# Designing a minibinder against the acetyltransferase SH0499

The target is SH0499, a putative acetyltransferase from Staphylococcus haemolyticus. Its binding site is a face of strands and loops, where aromatic side chains lie among asparagines, bordered by the target's C-terminal tail.

Target sequence: MTEKEKMLAHQWYDANFDKDLETERVRAKDLCFDFNQTRPSDDSRRQAILTELFGYTLENVAINSPFDTDYGWNVKLGKNVFVNSNCYFMDGGGITIGNDVFIGPSCGFYTAHHPLTPKERNAGLELAQPITIGNNIWFGGNVVVTPGVTIGDGSVIAAGSVVTKDVPPNSLVAGVPAKVIREINENDAPKN

Starting binder, 86 residues: SDDDEEDEAENALFEALTALFLQQADQYGQWQLRQQAKGNDKDFDAEEFFAIYNAMADLLAEYRETGDPAILDSLLALAQQLLGVM

Structure prediction before any mutation:
């Protein structure tokens, strides 16, 4: 298996010394550089760069600069998504985001981690596991999502949280590590 | 008591989250209005979106005057509704 095939199969892979993966990351970083240097008022150029970066046309997706990602092509965005400034998508393991999602500034989605043992880490090994974000979700600023996490529909991730475990639907989570602090239900809706 | 302190900290968290959410919602809504003004045909209902946005802004101002924690629960539910009309 190639190192890219290992990465996509969620096996240990050489992220740092494999030439093909390095070339793909440099390509994505060059596109991010161009995006981040393009004026917000130049929508057509910004959308063209994002189309090339992600490999498909976005539907009602606003991304504020700066934006960063490792590959781009392993990010799947639904409709009506707002990504605020300074967000990082480490997409080696795959990032899927559904519909109707707000992402606050300075959020990071980290699909990969290194071995704990120094020899294997210094050899450049990584393990990547997918992050899956549902629908109708908002992230406060400065949120960290770690490899393999699924966040259920309707949930709220408080600013500053480090999400290390799956989040059930319709849940407010907060903290480091993040914990469910309450469920969101119909009793929370305003009265006429 | 300890429960009261936890509730106060949680309420402060919800207030800060709501303020951040409204800033993001305003940025997104203005982006959508700019897309519509350029003739991009979108299914964005600006009237409904900003009606929910304004209701949230009013409730946050009311919370800041009254301290009524029930308002914060209402704000969380409205945030979900606003996301649903993006």
């Amino acid at each position: 298996m190639t190192e890219k095939e290992k990465m996509l199969a969620h096996q240990w892979y050489d992220a740092n010394f494999d030439k093909d993966l390095e070339t793909e990351r440099v390509r994505a970083k060059d596109l991010c550089f161009d995006f981040n240097q393009t004026r917000p008022s130049d929508d057509s150029r910004r959308q063209a760069i994002l189309t090339e970066l992600f490999g498909y046309t976005l539907e009602n997706v606003a991304i504020n600069s700066p934006f960063d990602t490792d590959y781009g092509w392993n990010v799947k965005l639904g409709k009506n998504v707002f990504v605020n400034s300074n967000c990082y998508f480490m997409d080696g393991g795959g990032i899927t985001i559904g519909n109707d999602v707000f992402i606050g500034p300075s959020c990071g989605f980290y699909t990969a981690h290194h071995p704990l043992t120094p020899k294997e880490r210094n050899a450049g090994l990584e393990l990547a596991q997918p992050i899956t974000i549902g629908n109708n979700i908002w992230f406060g600023g400065n949120v960290v999502v770690t490899p393999g996490v699924t966040i259920g529909d309707g949930s709220v991730i408080a600013a500053g949280s480090v999400v290390t475990k799956d989040v059930p639907p319709n849940s407010l989570v907060a903290g480091v590590p993040a914990k469910v602090i309450r469920e969101i239900n119909e009793n929370d809706a305003p009265k006429n | 008591s300890d429960d009261d302190e936890e509730d106060e900290a949680e309420n402060a968290l919800f207030e800060a989250l709501t303020a951040l959410f409204l800033q993001q919602a305003d940025q997104y809504g203005q982006w959508q209005l700019r897309q519509q003004a350029k003739g991009n045909d979108k299914d964005f209902d600006a009237e409904e979106f900003f009606a929910i946005y304004n209701a949230m802004a009013d409730l946050l101002a009311e919370y800041r005057e009254t301290g009524d924690p029930a308002i914060l629960d209402s704000l969380l539910a409205l945030a979900q509704q606003l996301l649903g009309v993006m």

Binder helix 1 runs across target F82, F102 and W138, while helix 3 reaches from the tail toward F102. Every structure and binding outcome here is computed by a model, and none is measured. Each mutant is made from the running best and compared with it, beginning with the starting design.

## Helix 3, from the aromatic patch to the tail

Problem: Binder L83 sits near the end of helix 3. What does L83M do?

Solution: It comes out behind in the prediction. Both side chains lie against target D100, F102, N136, I137 and W138, so the local contacts do not explain the result. Farther away, binder Q27 loses its hold on target N64 and F82. The starting design remains the running best.

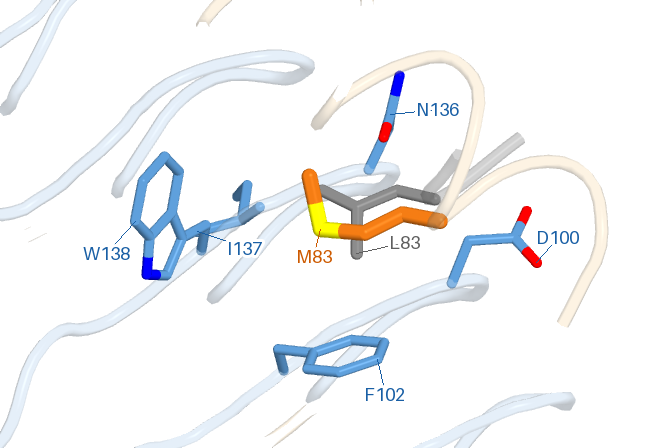
L83M beside target D100, F102, N136, I137 and W138, with the old side chain gray, the new one orange and target residues blue. Throughout, dashed lines are the polar contacts of just the one model drawn; some don't hold up in repeat predictions, and the text doesn't count them.

Problem: Earlier in helix 3, how does S74Q fare?

Solution: The mutant comes out ahead in the prediction and becomes the running best. Serine touches target P190 and makes a backbone hydrogen bond to D188, whereas glutamine has no consistent partner. The contacts offer no clear explanation, though glutamine's greater preference for helices may help.

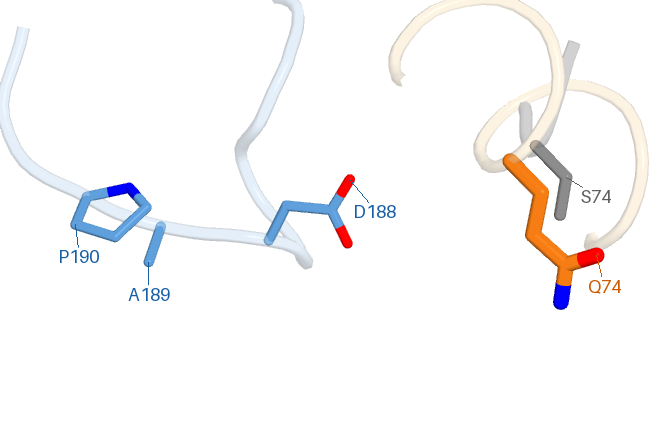
S74Q with target D188, A189 and P190.

## The helices across the central strands

Problem: What follows when Q27I puts a branched hydrocarbon on helix 1?

Solution: The design falls far behind in the prediction. Glutamine rests on target F82 and hydrogen-bonds to N84, a bond isoleucine cannot make. That loss may matter, but the mutant has no reliable pose to inspect.

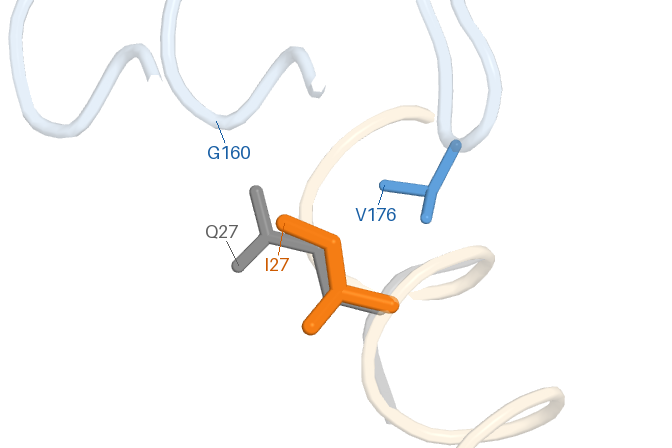
Q27I with target G160 and V176, the old binder laid onto the new pose.

Problem: A79L enlarges a helix 3 side chain. What is the result?

Solution: It comes out far behind in the prediction, and the binder's placement becomes uncertain. Alanine sits against target W138, plausibly in a space too tight for leucine.

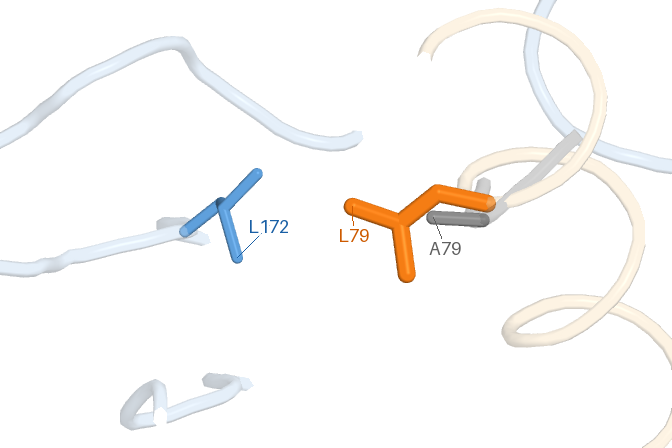
A79L with target L172, the old binder superimposed on the new pose.

Problem: How does the helix 3 pair Q80R+L83M compare?

Solution: The prediction puts it far behind, without a dependable pose. In the running best, Q80 hydrogen-bonds to target N136, G154 and N170, and L83 touches F102, N136 and I137. Arginine may fit poorly in that polar niche, but its effect is not isolated.

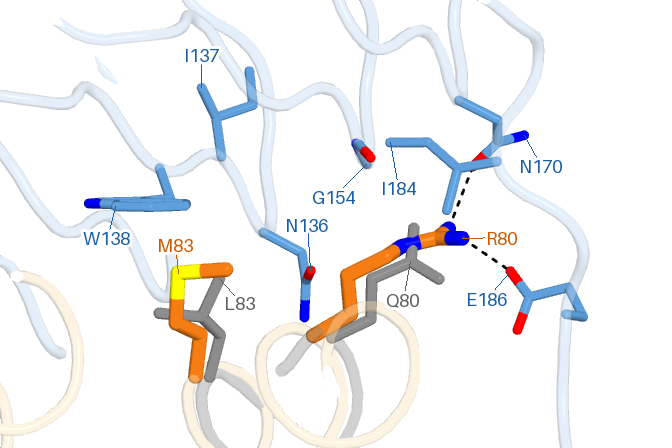
Q80R+L83M with target N136, W138, G154, N170 and I184.

Problem: What does Q24Y do in the middle of helix 1?

Solution: This mutant lands far behind in the prediction. Glutamine lies against target F82 and hydrogen-bonds to N84. A rigid tyrosine ring may be too bulky there, although the model cannot place the mutant firmly enough to tell.

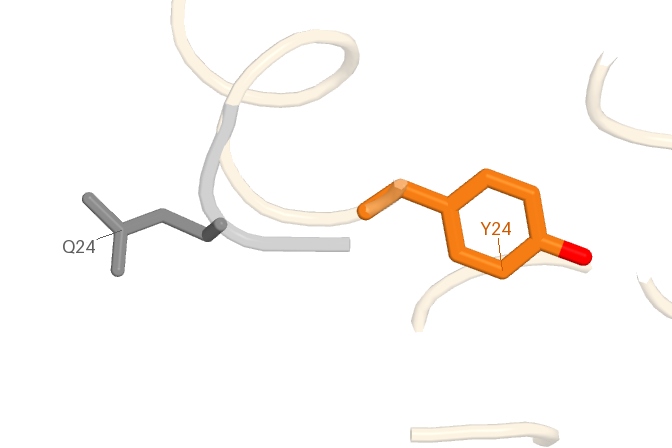
Q24Y with the old binder laid onto the new pose and no target residue near enough to draw.

Problem: F14W+Y28M changes two aromatics on helix 1. Where does it rank?

Solution: It comes out far behind in the prediction, with no trustworthy arrangement of the complex. Binder F14 ordinarily meets target L172 and R182, and Y28 covers F82 and F102. Crowding by tryptophan, loss of the tyrosine ring or both could be responsible.

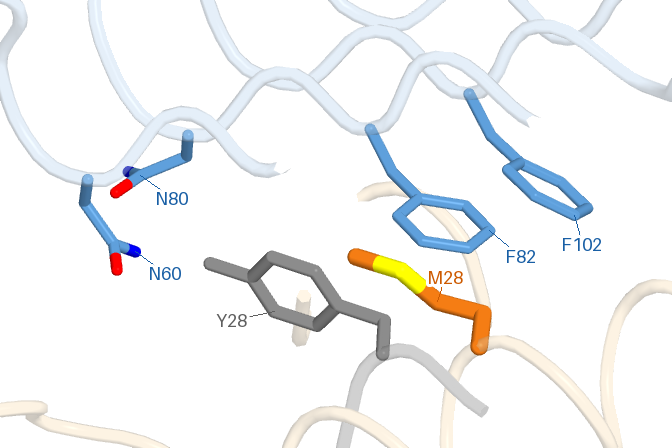
Y28M with target N60, N80, F82 and F102.

Problem: What happens with Q32R+L83M, on helices 1 and 3?

Solution: The pair comes out ahead in the prediction, and both mutations join the running best. Binder Q32 only grazes target N60, while the longer arginine rests on it and hydrogen-bonds to N80. M83 keeps leucine's partners and adds target V101 and W138, and binder Y28 gains a hydrogen bond to the N60 backbone. Since L83M alone trails the starting design, arginine may supply the benefit, but the backgrounds differ and Q32R is not tested alone.

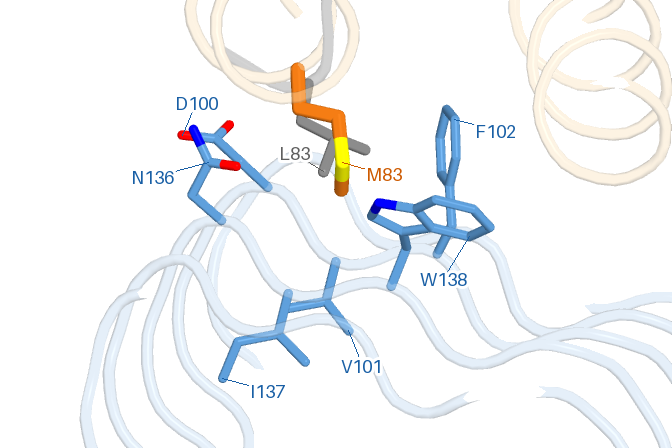
L83M with target V101, F102, N136, I137 and W138.

## Around target W138 and its neighbors

Problem: L17V+Q80D shortens side chains on helices 1 and 3. What is the effect?

Solution: It comes out about level in the prediction and is not carried forward. Valine preserves leucine's contacts with target W138 and A158. Aspartate gives up hydrogen bonds to target G154 and N170 but bonds to N136 and forms a salt bridge with K191, which may compensate.

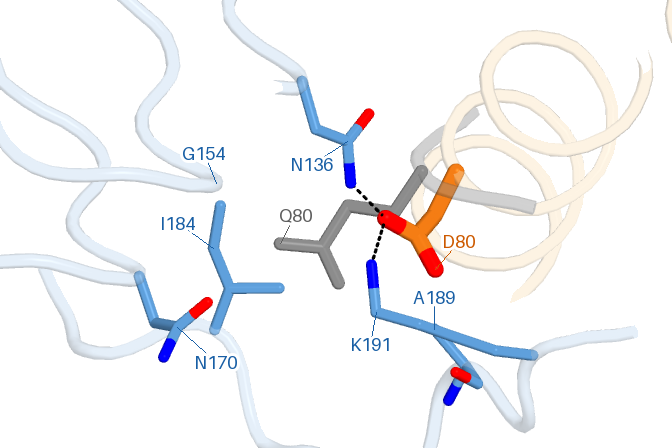
Q80D with target N136, G154, N170 and K191.

Problem: How does Q24M, a flexible nonpolar replacement on helix 1, perform?

Solution: The prediction leaves it far behind. Methionine still touches target F82 and reaches G104, but the hydrogen bond to N84 disappears. Together with Q24Y, this suggests that a polar side chain of modest size suits the position.

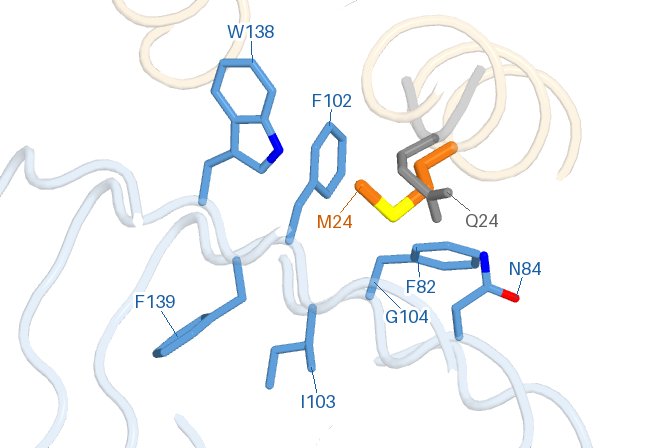
Q24M with target F82, N84, F102 and G104.

Problem: M83E places a carboxylate on helix 3. How does the design respond?

Solution: It drops far behind in the prediction. Glutamate retains target F102 and hydrogen-bonds to N136, but loses methionine's contacts with V101, I137 and W138. The new bond probably cannot repay the cost of drawing a charge out of water onto this largely nonpolar patch.

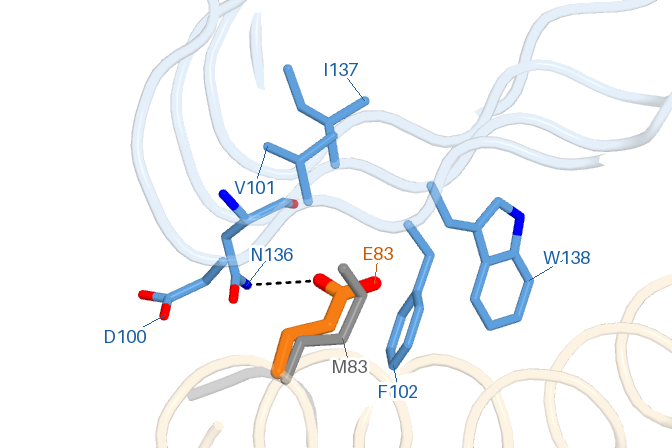
M83E with target V101, F102, N136, I137 and W138.

Problem: What comes of F21I+K38R, both on helix 1?

Solution: The prediction is roughly a tie, and the running best stays. Binder F21 spans target F102 and W138, while isoleucine touches only W138. Arginine keeps lysine's salt bridge to target D43. Each position retains its chemical character, which may explain the tolerance.

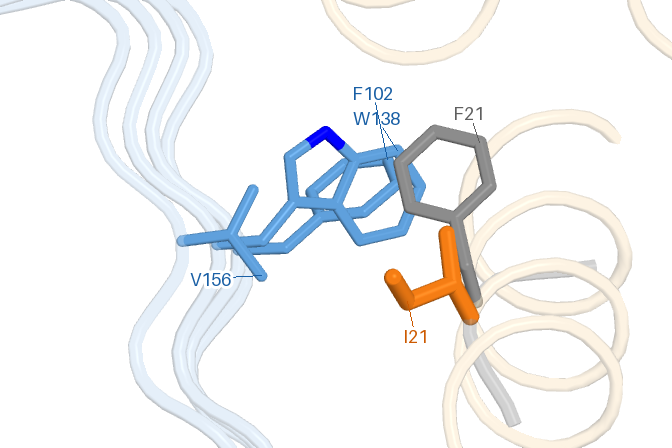
F21I with target F102, W138 and V156.

Problem: One turn earlier on helix 1, what does L17K do?

Solution: It comes out far behind in the prediction. Leucine lies against target W138 and A158, whereas lysine leaves W138 and touches A158 and A159. Binder F14 also loses target L172 and R182. A charge seems poorly suited to this hydrophobic surface.

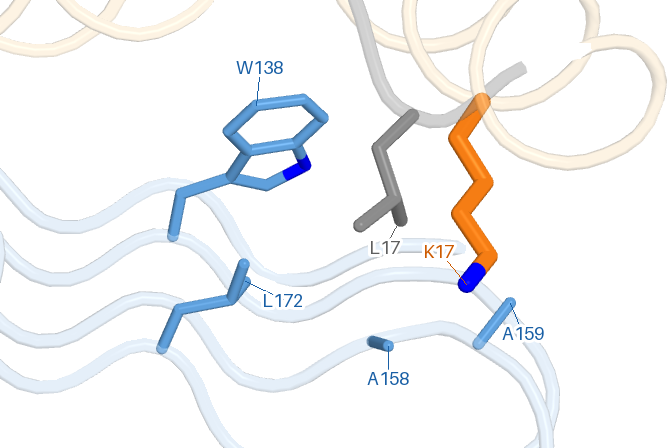
L17K with target W138, A158, A159 and L172.

Problem: F14I+L17M alters neighboring turns of helix 1. How does it fare?

Solution: This pair comes out far ahead in the prediction and becomes the running best. Isoleucine keeps phenylalanine's contacts with target L172 and R182 but gives up I181. Methionine retains W138 and A158 and extends to G140 and A159. Its flexible, uncharged chain may follow this surface more closely, though the credit belongs to the pair.

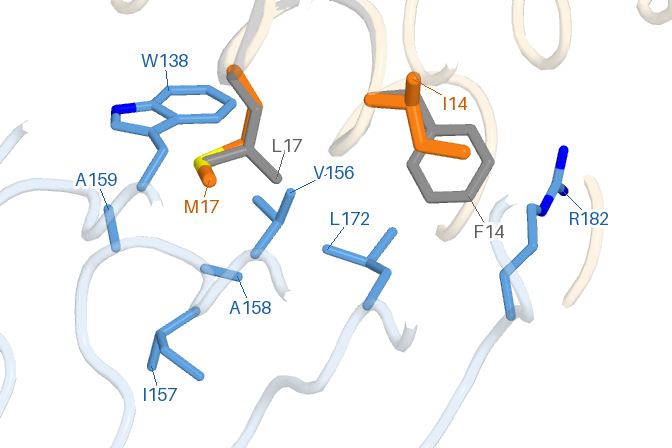
F14I+L17M with target W138, A158, A159, L172 and R182.

## The interface edges and the adjoining patch

Problem: What does E10W+L59Y do by adding rings to helices 1 and 2?

Solution: It finishes behind in the prediction. Tryptophan keeps target I181 and adds A174, but forfeits glutamate's salt bridge to R182. Tyrosine meets target P190 just as leucine does. The lost charge pair may contribute, as may binder Q27 parting from target F82 and N84.

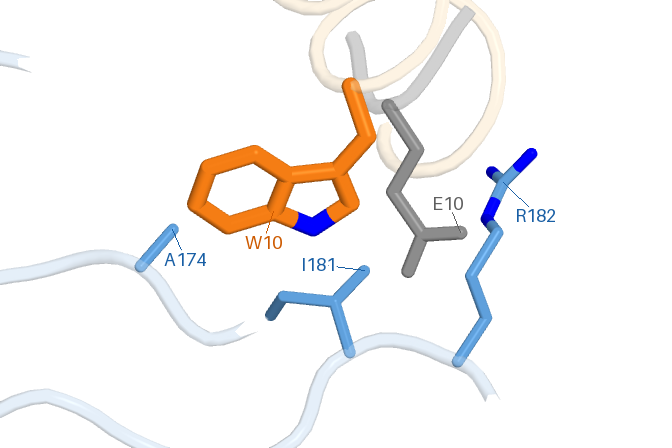
E10W with target A174, I181 and R182.

Problem: W31Q+M86Y changes helix 1 and the binder's C-terminal residue. What results?

Solution: The mutant comes out far behind in the prediction. Tryptophan's broad contact with target N60, V61 and A62 gives way to a hydrogen bond with N64. Tyrosine keeps methionine's partners, target N80, D100 and F102, and adds a backbone hydrogen bond to N80. Losing the tryptophan ring is a plausible cause, but the mutations are not separated.

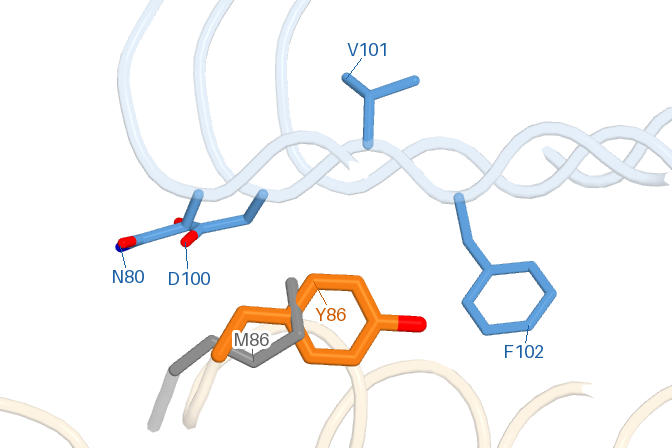
M86Y with target N80, D100, V101 and F102.

Problem: Where does M17A+F50M, on helices 1 and 2, place?

Solution: The prediction places it behind. Alanine still touches target W138 but no longer reaches G140, A158 or A159, consistent with a benefit from length here. Binder position 50 has no regular target contact in either form, so any effect there probably acts through the binder's fold.

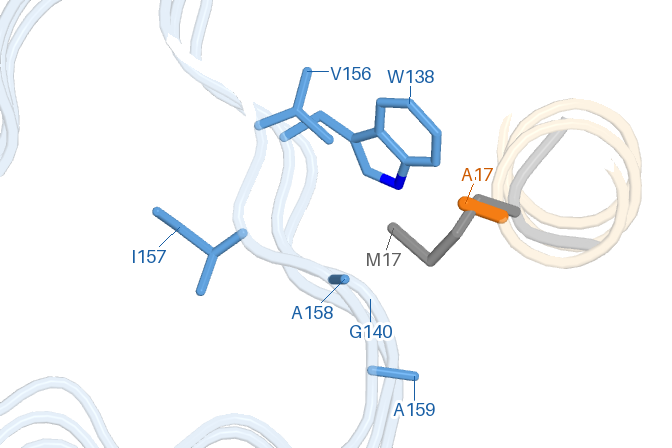
M17A with target W138, G140, A158 and A159.

Problem: Binder L72 lies on helix 3 at the rim of the interface. What about L72Y?

Solution: It comes out behind in the prediction. Both side chains merely brush target R182. Elsewhere, binder L76 gains contact with R182 and binder E10 loses target I181, shifts that do not clearly explain the result.

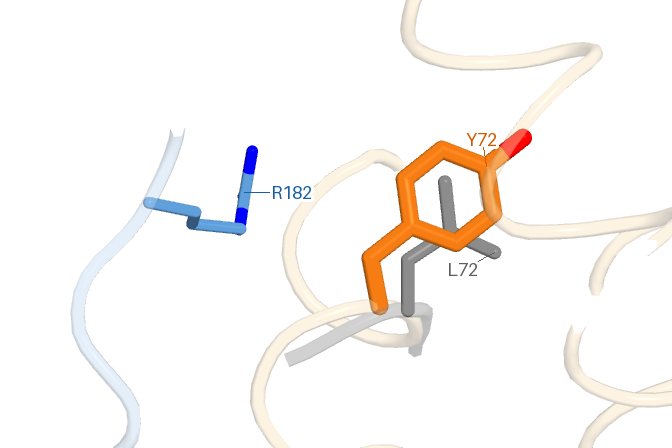
L72Y with target R182.

## The whole interface

The best design overall carries F14I+L17M+Q32R+S74Q+L83M. It comes out far ahead of the start in the prediction, with a confidently modelled interface.

Final sequence: SDDDEEDEAENALIEAMTALFLQQADQYGQWRLRQQAKGNDKDFDAEEFFAIYNAMADLLAEYRETGDPAILDQLLALAQQLMGVM

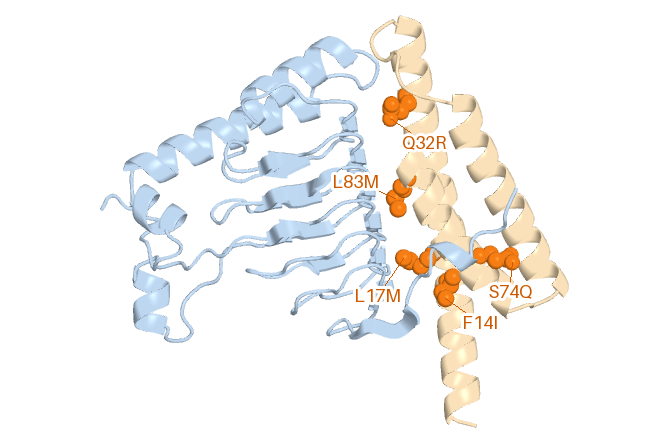
The final complex, with the target pale blue, the binder pale orange and side chains that differ from the start as orange spheres.

The predictions favor a binder that covers the target's aromatic face with uncharged, largely hydrophobic side chains. Binder M17, F21 and M83 gather around target W138, binder Y28 covers target F82 and F102, and binder I14 and W31 extend the coverage at either end. A long, flexible side chain appears to suit position 17, at least alongside I14, while position 21 tolerates isoleucine in a paired mutant. Position 79 does better as alanine than as leucine.

Around that core, the predictions favor polar partners: glutamines at binder positions 24 and 27 near target F82 and N84, and a hydrogen-bonding residue such as glutamine at 80. Charged residues sit at the edges, where binder E10 pairs with target R182, binder K38 with target D43, and binder R32 reaches target N80. The changes to avoid, as modelled, are charges at 17 or 83, greasy or bulky replacements at 24 or 27 and extra bulk at 79. On the less certain evidence of paired mutations, the predictions also favor keeping the rings at 28 and 31.